# Side-chain swaps in an antibody Fv modelled against an HTH-like domain protein

The target was an HTH-like domain-containing protein from Actinomycetes: MSRFQFVADHLHAFEVKWLCALVEVARSSFYAWLAGADGRAAREAADQVLAERIRVVHDEDNTYGAPRITAELNDGVPDGERVNHKRVARVMRSHGIAGYRRRRRENHGG

The starting Fv (chains H: and L:, each numbered sequentially; unprefixed residues are the target's): VH: QVQLVESGGGLVQPGRSLRLSCAASGFSFRLYYMHWVRQVPGKGLEWVSGIGLTGDTTVYADFVKGRFTIARDNAKNSLFLQMNSLRAEDTALYYCAKALMLSPSTERTFSVWGQGTTVTVSS VL: AIQMTQSPSSLSASVGDRVTITCRTSQTIYSALNWYQQKPGKAPKLLIYDASTLYSGVPSRFSGSGYGTDFTLTISSLQPEDFATYFCQQIFSDDVAFGQGTKVEIK

Folding the sequences together gives this model.
Amino acid sequence: MSRFQFVADHLHAFEVKWLCALVEVARSSFYAWLAGADGRAAREAADQVLAERIRVVHDEDNTYGAPRITAELNDGVPDGERVNHKRVARVMRSHGIAGYRRRRRENHGG
Amino acid sequence: QVQLVESGGGLVQPGRSLRLSCAASGFSFRLYYMHWVRQVPGKGLEWVSGIGLTGDTTVYADFVKGRFTIARDNAKNSLFLQMNSLRAEDTALYYCAKALMLSPSTERTFSVWGQGTTVTVSS
Amino acid sequence: AIQMTQSPSSLSASVGDRVTITCRTSQTIYSALNWYQQKPGKAPKLLIYDASTLYSGVPSRFSGSGYGTDFTLTISSLQPEDFATYFCQQIFSDDVAFGQGTKVEIK
Repeated sequence: MSRFQFVADHLHAFEVKWLCALVEVARSSFYAWLAGADGRAAREAADQVLAERIRVVHDEDNTYGAPRITAELNDGVPDGERVNHKRVARVMRSHGIAGYRRRRRENHGG
Repeated sequence: QVQLVESGGGLVQPGRSLRLSCAASGFSFRLYYMHWVRQVPGKGLEWVSGIGLTGDTTVYADFVKGRFTIARDNAKNSLFLQMNSLRAEDTALYYCAKALMLSPSTERTFSVWGQGTTVTVSS
Repeated sequence: AIQMTQSPSSLSASVGDRVTITCRTSQTIYSALNWYQQKPGKAPKLLIYDASTLYSGVPSRFSGSGYGTDFTLTISSLQPEDFATYFCQQIFSDDVAFGQGTKVEIK
């Protein structure tokens, strides 16, 4: 209980996978505990999953903005699994991902 | 049309190796965690291994004990499973599976499956 | 390890019947449970994730419920295409595990 609450309290500043490794809980265990109990923290954890995918696309061409990244994320995706570009833009802002020309970005996800 | 096609299965003796392949099409393969799941006659479904977006993160079920290695080649839209030191209990239909990826819990929720490739380990 | 028990192992039902399948876990998994359908000779298909969320394209006659250790898949009015084996899956621990399956057969 307290380990999950620790992860939830620090999601604004740290990645969920690092926090979970620190307190020795599975990411899915944390999310299962969280889902339905704290909508903000659950959205933040889901946004980190989306951010990982956004970063892969952005690292290939860092001039891509939210509309282009959204199109790539939605390629071959059923209607109920599509993401909207407003959410993509918000997640890019909150995770420091910007559509700059000639920008380089290291990819450590995986 | 999203599609996963497994290949590389066959009949092998215990102690030998096989390499399974999975060809992906119809979606942005590099944006999804990928998994191997096997269906064992009489025992049902068993998760075998998973791999992150770039291939840097891999996870394995305990029963493969470092005998199996998962890999991906995003340029070729391909997933692989190297299976070494095969045992009779590894006999199964092996599926390639795509994660849903809407949340941390759906990283291990399998939204698309291939048809499977059969591995038979017998003396 | 989290043990998964499905009940019943098999059942026979008629078209139009309400069918209930249960999945029980040895410890709380909160809502970290999925349901899959598998027809003979075919790969599994995702029906429900996170205990109660209906996957895209799945008919509304399928529903999931439960929290903690007791989970239920319900088919409100069984159709001919619903005769299959159903599996639950826990995703709470790093050791992803499936239930043993429930075979739904025509009566």

All structures and outcomes below were computed, not measured, and remain unverified predictions.

## Candidate 1: H:Leu100Trp + L:Asp50Glu

H:Leu100, in CDR-H3, rested against target Glu81, while L:Asp50 had no lasting contact. The predicted effect of the pair was unfavorable for binding, and the starting design remained the baseline.

The tryptophan still touched only Glu81, and the glutamate found no partner. Extra bulk had bought nothing, but the contacts did not explain the loss.

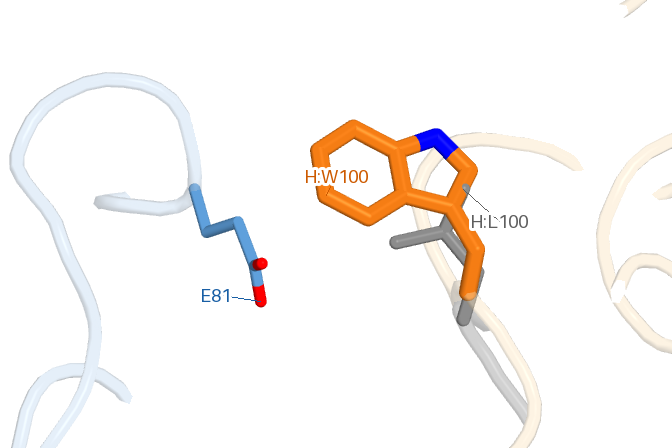
H:Leu100Trp beside target Glu81, with the old side chain gray, the new one orange and target residues blue. In every panel, a dashed line is a polar contact in that particular model; some don't hold up in repeat predictions, and the text doesn't count them.

## Candidate 2: H:Ser28Tyr

H:Ser28, in CDR-H1, hydrogen-bonded to both the side chain and backbone of Glu72, on a target helix. With tyrosine there, predicted binding went down sharply.

The tyrosine lay against Glu72 and hydrogen-bonded to Glu60 instead. H:Arg30 lost its salt bridge to Glu72, and H:Leu31 lost touch with the same residue. The large ring probably kept its neighbors from seating properly.

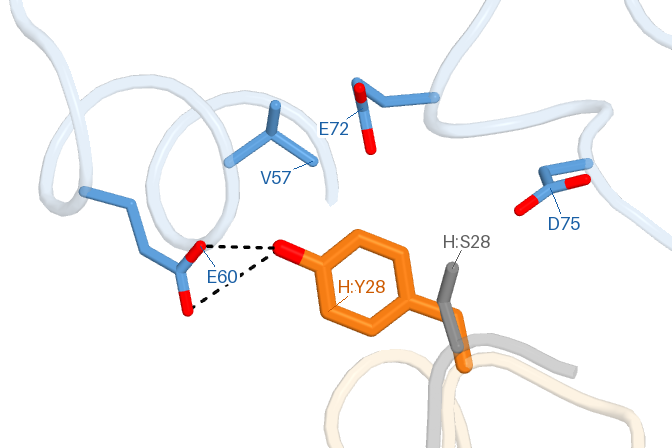
H:Ser28Tyr with target Val57, Glu60, Glu72 and Asp75.

## Candidate 3: L:Ala32Ile + L:Ser56His

L:Ala32 only grazed target Ala32, and L:Ser56 brushed Pro78 and Gly80. In the model, this variant bound about as tightly as the baseline, which was kept.

The isoleucine reached target Ala32 and Ala35, the histidine leaned on Pro78, and H:Met101 picked up Val49. These added contacts apparently brought little net benefit.

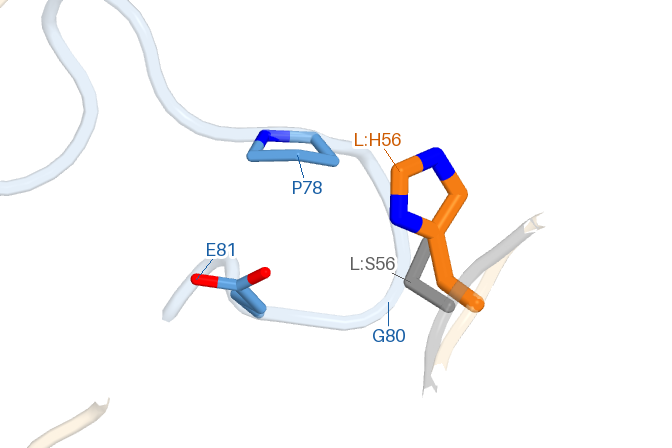
L:Ser56His near target Pro78, Gly80 and Glu81.

## Candidate 4: L:Tyr30Ala

The ring of L:Tyr30, in CDR-L1, lay against target Ala32 and Trp33. For the binder carrying alanine, the computed association was on par with the baseline, and the swap was not adopted.

The alanine made only glancing contact with target Ala32. Since removing the ring cost so little, it had probably contributed little.

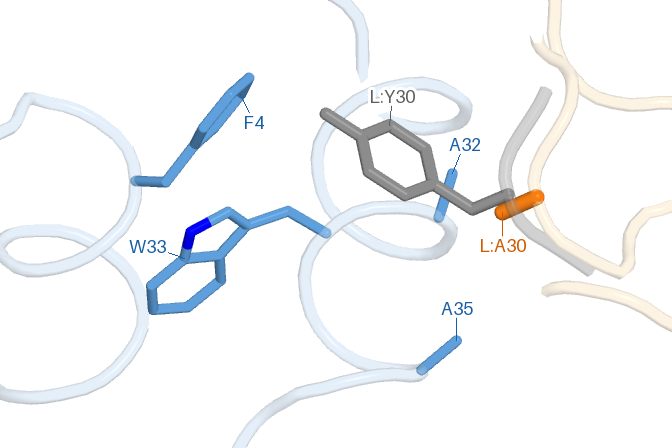
L:Tyr30Ala with target Phe4, Ala32, Trp33 and Ala35.

## Candidate 5: H:Leu53Pro + H:Pro104Ala

H:Leu53, in CDR-H2, covered Glu52, Arg53 and Val56, while H:Pro104, in CDR-H3, sat against Tyr31, Ala45 and Val49. Compared with the baseline, the pair was predicted to reduce affinity greatly.

The new proline had no stable contact, the alanine kept only Tyr31, and H:Tyr33 lost its hydrogen bond to Glu52. A new contact between L:Phe92 and Phe4 did not compensate. Thinner packing at two helical patches was the likely cause, though the swaps' shares could not be separated.

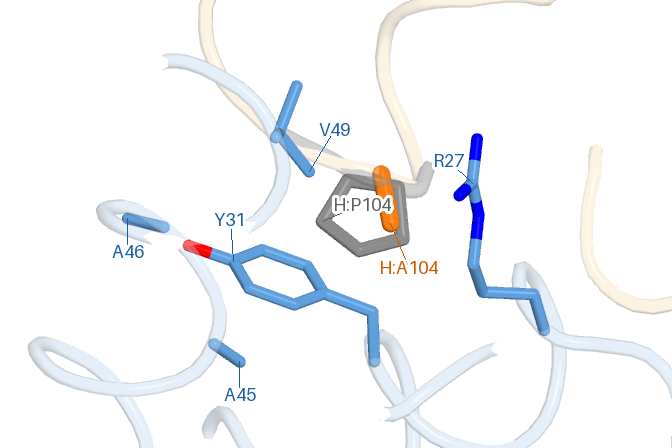
H:Pro104Ala with target Tyr31, Ala45, Ala46 and Val49.

## Candidate 6: H:Leu31Phe + H:Thr54Pro

H:Leu31 nestled among Val56, Val57, Glu72 and Leu73, its backbone hydrogen-bonded to Arg53. H:Thr54 made no persistent contact. Set against the baseline, the variant was predicted to bind more weakly.

The phenylalanine kept the leucine's partners and also pressed on Arg53, but H:Ser28 and H:Arg30 each lost a contact with Glu72. The ring may have crowded this largely hydrophobic site, or the proline, itself away from the target, may have strained CDR-H2.

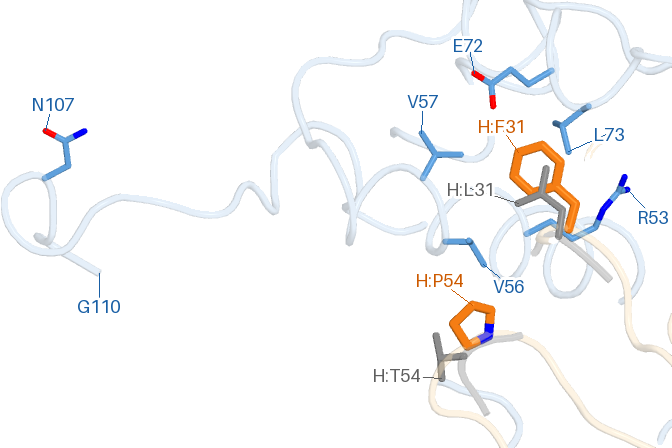
H:Leu31Phe + H:Thr54Pro with target Arg53, Val56, Val57, Glu72 and Leu73.

## Candidate 7: H:Ser28Asn

This swap replaced the serine that made two hydrogen bonds to Glu72. Its predicted effect was neutral for binding, leaving the baseline unchanged.

The asparagine kept only the bond to the target backbone. H:Leu31 slipped off Glu72, but the H:Arg30 salt bridge survived, as it had not with tyrosine. Modest size therefore seemed more important here than the second hydrogen bond.

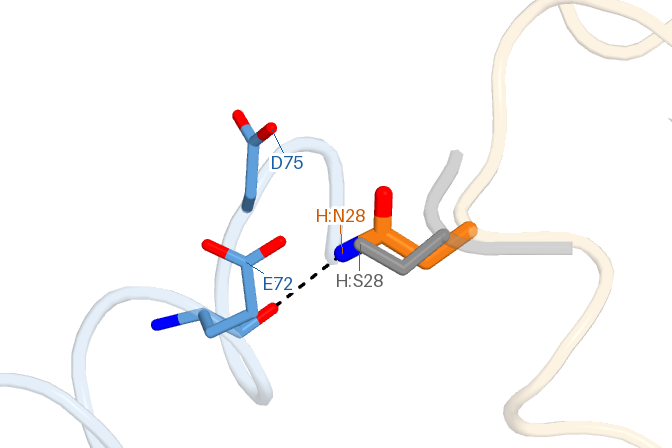
H:Ser28Asn beside target Glu72 and Asp75.

## Candidate 8: H:Glu107Asp + L:Tyr55Arg

H:Glu107, in CDR-H3, formed a salt bridge with Arg27 but also lay near the like-charged Glu52. L:Tyr55, in CDR-L2, rested on Glu81 and hydrogen-bonded to it. With both swaps, predicted binding stayed put, and so did the baseline.

The aspartate kept the bridge while clearing Glu52, and the arginine traded the tyrosine's contacts for a salt bridge to Glu81. Either both swaps mattered little or their effects cancelled.

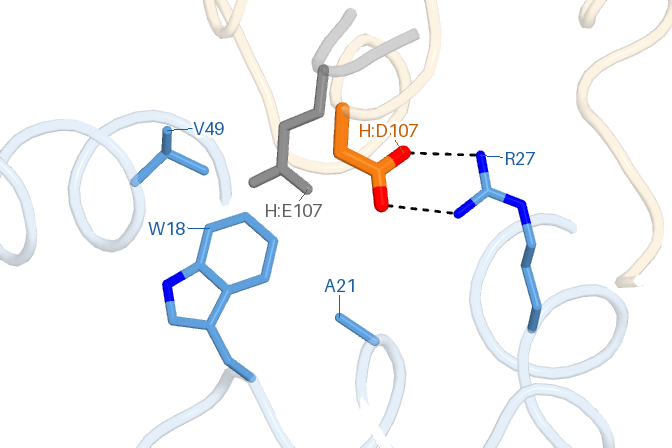
H:Glu107Asp with target Trp18, Ala21, Arg27 and Val49.

## Candidate 9: H:Ser105Pro

H:Ser105, in CDR-H3, touched Tyr31. Taken alone, the proline variant was expected to bind about as tightly as the baseline, and it was set aside.

The proline touched Tyr31 too, suggesting that the serine hydroxyl was unnecessary. Elsewhere, H:Met101 gained Val49 and H:Ser28 lost its bond to the Glu72 side chain.

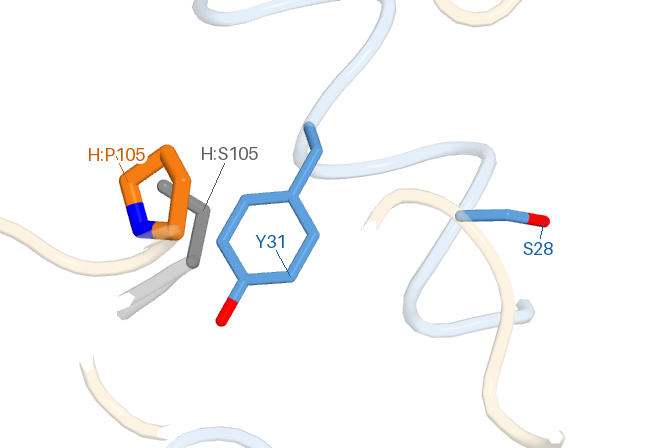
H:Ser105Pro beside target Ser28 and Tyr31.

## Candidate 10: H:Leu53Glu

H:Leu53 spanned Glu52, Arg53 and Val56 on one target helix. For the binder carrying glutamate, the modelled association was disfavored relative to the baseline.

The glutamate still touched Glu52 and Val56 but lost Arg53, and H:Tyr33 no longer rested on Glu52. The new carboxylate sat close to that of Glu52, so repulsion probably compounded the loss of hydrophobic packing.

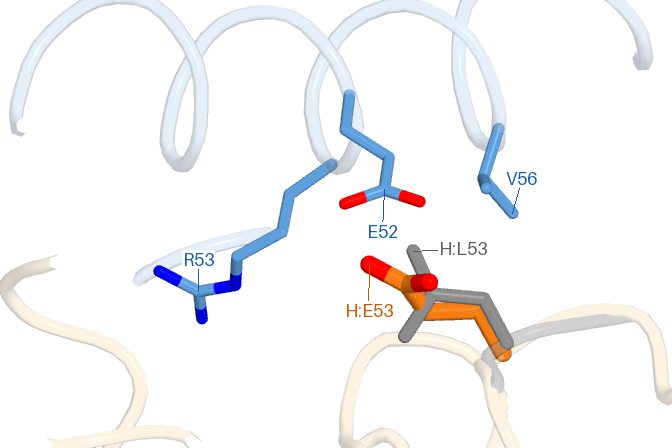
H:Leu53Glu with target Glu52, Arg53 and Val56, the old binder superimposed on the new pose.

## Candidate 11: L:Tyr30Trp + L:Tyr55Met

L:Tyr30 contacted target Ala32 and Trp33, and L:Tyr55 held Glu81 through its ring and hydroxyl. Compared with the baseline, the pair was predicted to reduce affinity.

The tryptophan kept the same partners, whereas the methionine lost the hydrogen bond and scarcely reached Glu81. That made methionine the likelier cause, although a penalty from the larger ring could not be excluded.

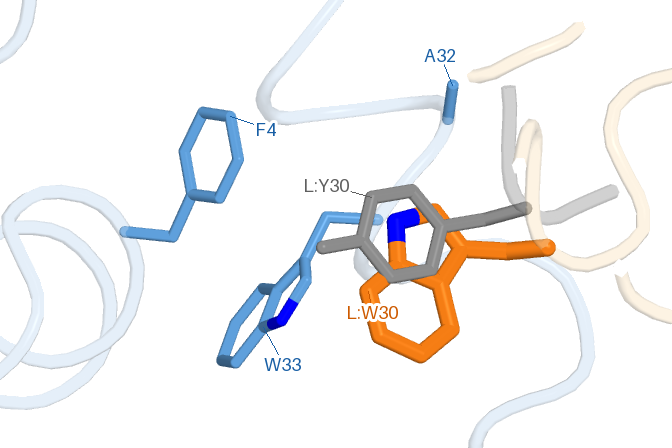
L:Tyr30Trp with target Phe4, Ala32 and Trp33.

## Candidate 12: H:Pro104Val

H:Pro104 fitted against Tyr31, Ala45 and Val49. Between the valine variant and the baseline, the variant was the weaker predicted binder.

The pose shifted. Valine kept Val49 but exchanged Tyr31 and Ala45 for Phe30 and Ala46, adding a backbone hydrogen bond to Ala46, while L:Phe92 came off target Ala32. Proline's rigid ring had probably held the loop in a shape that suited the wider interface.

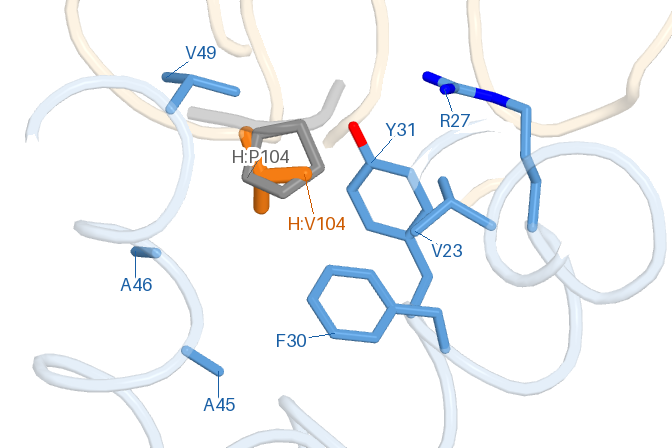
H:Pro104Val with target Phe30, Tyr31, Ala45, Ala46 and Val49.

## Candidate 13: H:Glu107Asp

H:Glu107 lay between an attraction to Arg27 and a repulsion from Glu52. The predicted effect of this swap alone was favorable for binding, and it became the new baseline.

Shorter by one methylene, the aspartate kept the salt bridge while standing clear of Glu52, which probably explained the gain. H:Leu31 also gained packing against Arg53, and H:Ser103 against Ala46. In hindsight, L:Tyr55Arg seemed to have cancelled this benefit in candidate 8.

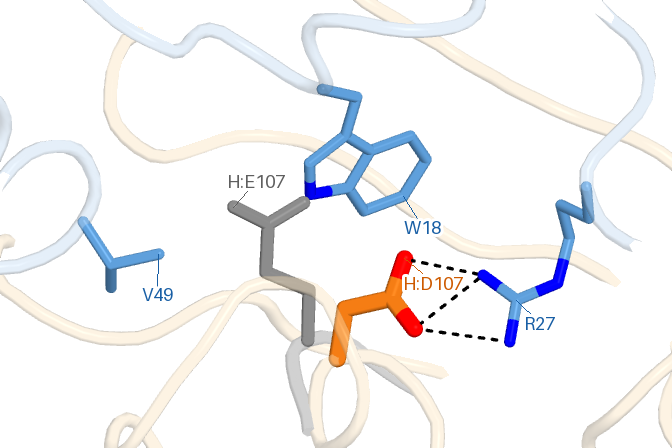
H:Glu107Asp with target Trp18, Arg27 and Val49.

## Candidate 14: H:Val59Tyr + H:Arg108Tyr

In the new baseline, H:Val59 of CDR-H2 touched Trp18, and H:Arg108 of CDR-H3 lay against the like-charged Arg27. With two tyrosines, predicted binding went up, and both were carried forward alongside H:Asp107.

H:Tyr59 reached Lys17 and hydrogen-bonded to Glu15 in a target loop, a residue that H:Thr57 now bonded to as well. H:Tyr108 kept the contact with Arg27 without the repulsion. Either swap could have driven the gain, which came despite the loss of the H:Asp107 salt bridge and of both packing contacts added in candidate 13.

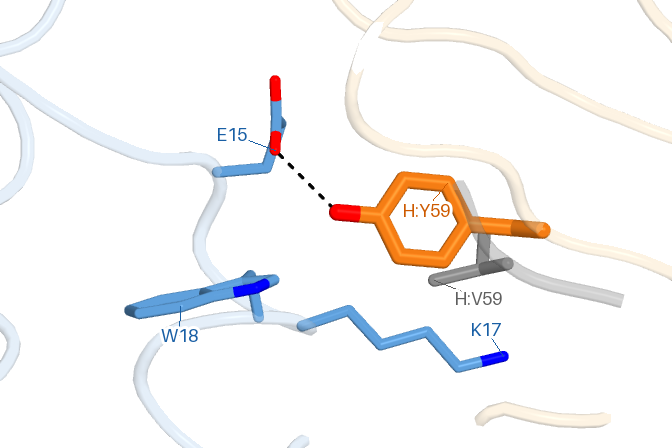
H:Val59Tyr with target Glu15, Lys17 and Trp18.

## Candidate 15: H:Leu31Pro + H:Gly52Glu

H:Leu31 occupied its site among Val56, Val57, Glu72 and Leu73, while H:Gly52, in CDR-H2, just skimmed Glu15. The variant was expected to bind far less tightly than the baseline, which stood.

The pose shifted, and the proline lost Val56 and Glu72. The glutamate formed salt bridges with Lys17 and Arg27 but also approached target Glu52. Meanwhile, H:Ser28 lost its bond to the Glu72 backbone and H:Arg30 its salt bridge there. Disruption around Glu72, whichever swap caused it, probably helped outweigh the new charge pairs.

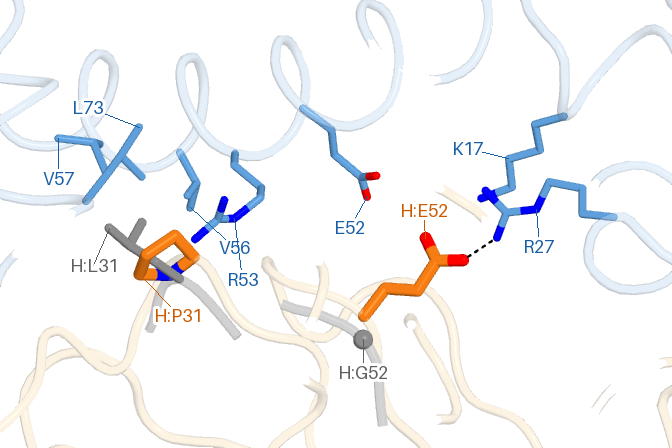
H:Leu31Pro + H:Gly52Glu with target Lys17, Arg27, Glu52, Arg53, Val56, Val57 and Leu73.

## Candidate 16: L:Ala32Tyr

L:Ala32, in CDR-L1, had no sustained target contact in the current baseline. For the binder carrying tyrosine, the computed association was favored over the baseline, and the swap was kept.

The tyrosine lay against target Tyr31 and Ala35 and hydrogen-bonded to the backbone of both. L:Ile91 also gained Tyr31, H:Met101 reached Val49, and L:Asp94 formed a salt bridge with Lys17. Reach combined with a hydroxyl probably suited this helix; isoleucine, tried with another swap on the earlier baseline, had offered packing alone.

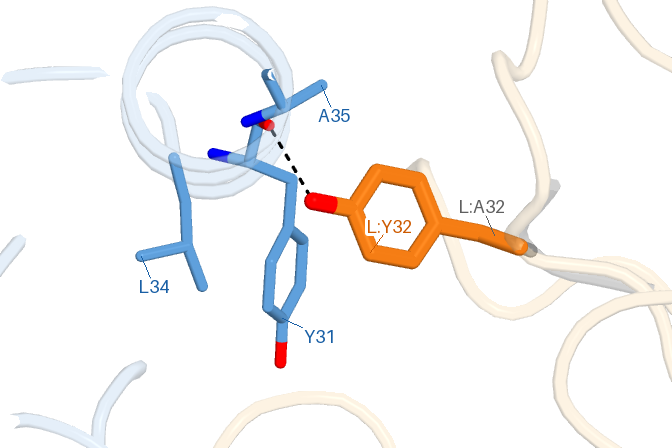
L:Ala32Tyr with target Tyr31, Leu34 and Ala35.

## The final design

Candidate 16 was the best overall, carrying H:Val59Tyr + H:Glu107Asp + H:Arg108Tyr + L:Ala32Tyr. It was predicted to bind far better than the starting design, with a confidently modelled interface.

Its sequence was: VH: QVQLVESGGGLVQPGRSLRLSCAASGFSFRLYYMHWVRQVPGKGLEWVSGIGLTGDTTYYADFVKGRFTIARDNAKNSLFLQMNSLRAEDTALYYCAKALMLSPSTDYTFSVWGQGTTVTVSS VL: AIQMTQSPSSLSASVGDRVTITCRTSQTIYSYLNWYQQKPGKAPKLLIYDASTLYSGVPSRFSGSGYGTDFTLTISSLQPEDFATYFCQQIFSDDVAFGQGTKVEIK

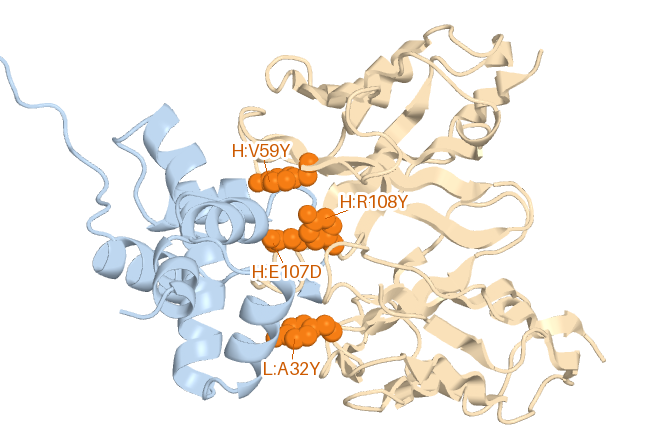
The final complex, with the target pale blue, the binder pale orange and the side chains that differ from the start as orange spheres.

## What the predictions favored

Much of the interface rested on the target's helical surface from Glu52 to Leu73. There the predictions favored a compact polar residue at H:28, arginine at H:30 bridging Glu60 and Glu72, leucine at H:31 and H:53, and the tyrosines H:32 and H:33 bonding to Arg53 and Glu52. Every candidate that broke the H:Arg30 bridge to Glu72 fared far worse.

Elsewhere, they favored proline at H:104 against Ala45 and Val49, the shorter acid at H:107, and tyrosine at L:32 against the Tyr31 helix and at L:55 against Glu81. Tyrosines at H:59 and H:108, facing Glu15 and Arg27, were supported only as a pair. L:30 tolerated alanine, and H:105 tolerated proline.

The changes to avoid were a bulky ring at H:28, carboxylates close to target Glu52, and swaps that thinned the hydrophobic packing or shifted the pose, even when they offered new salt bridges or hydrogen bonds.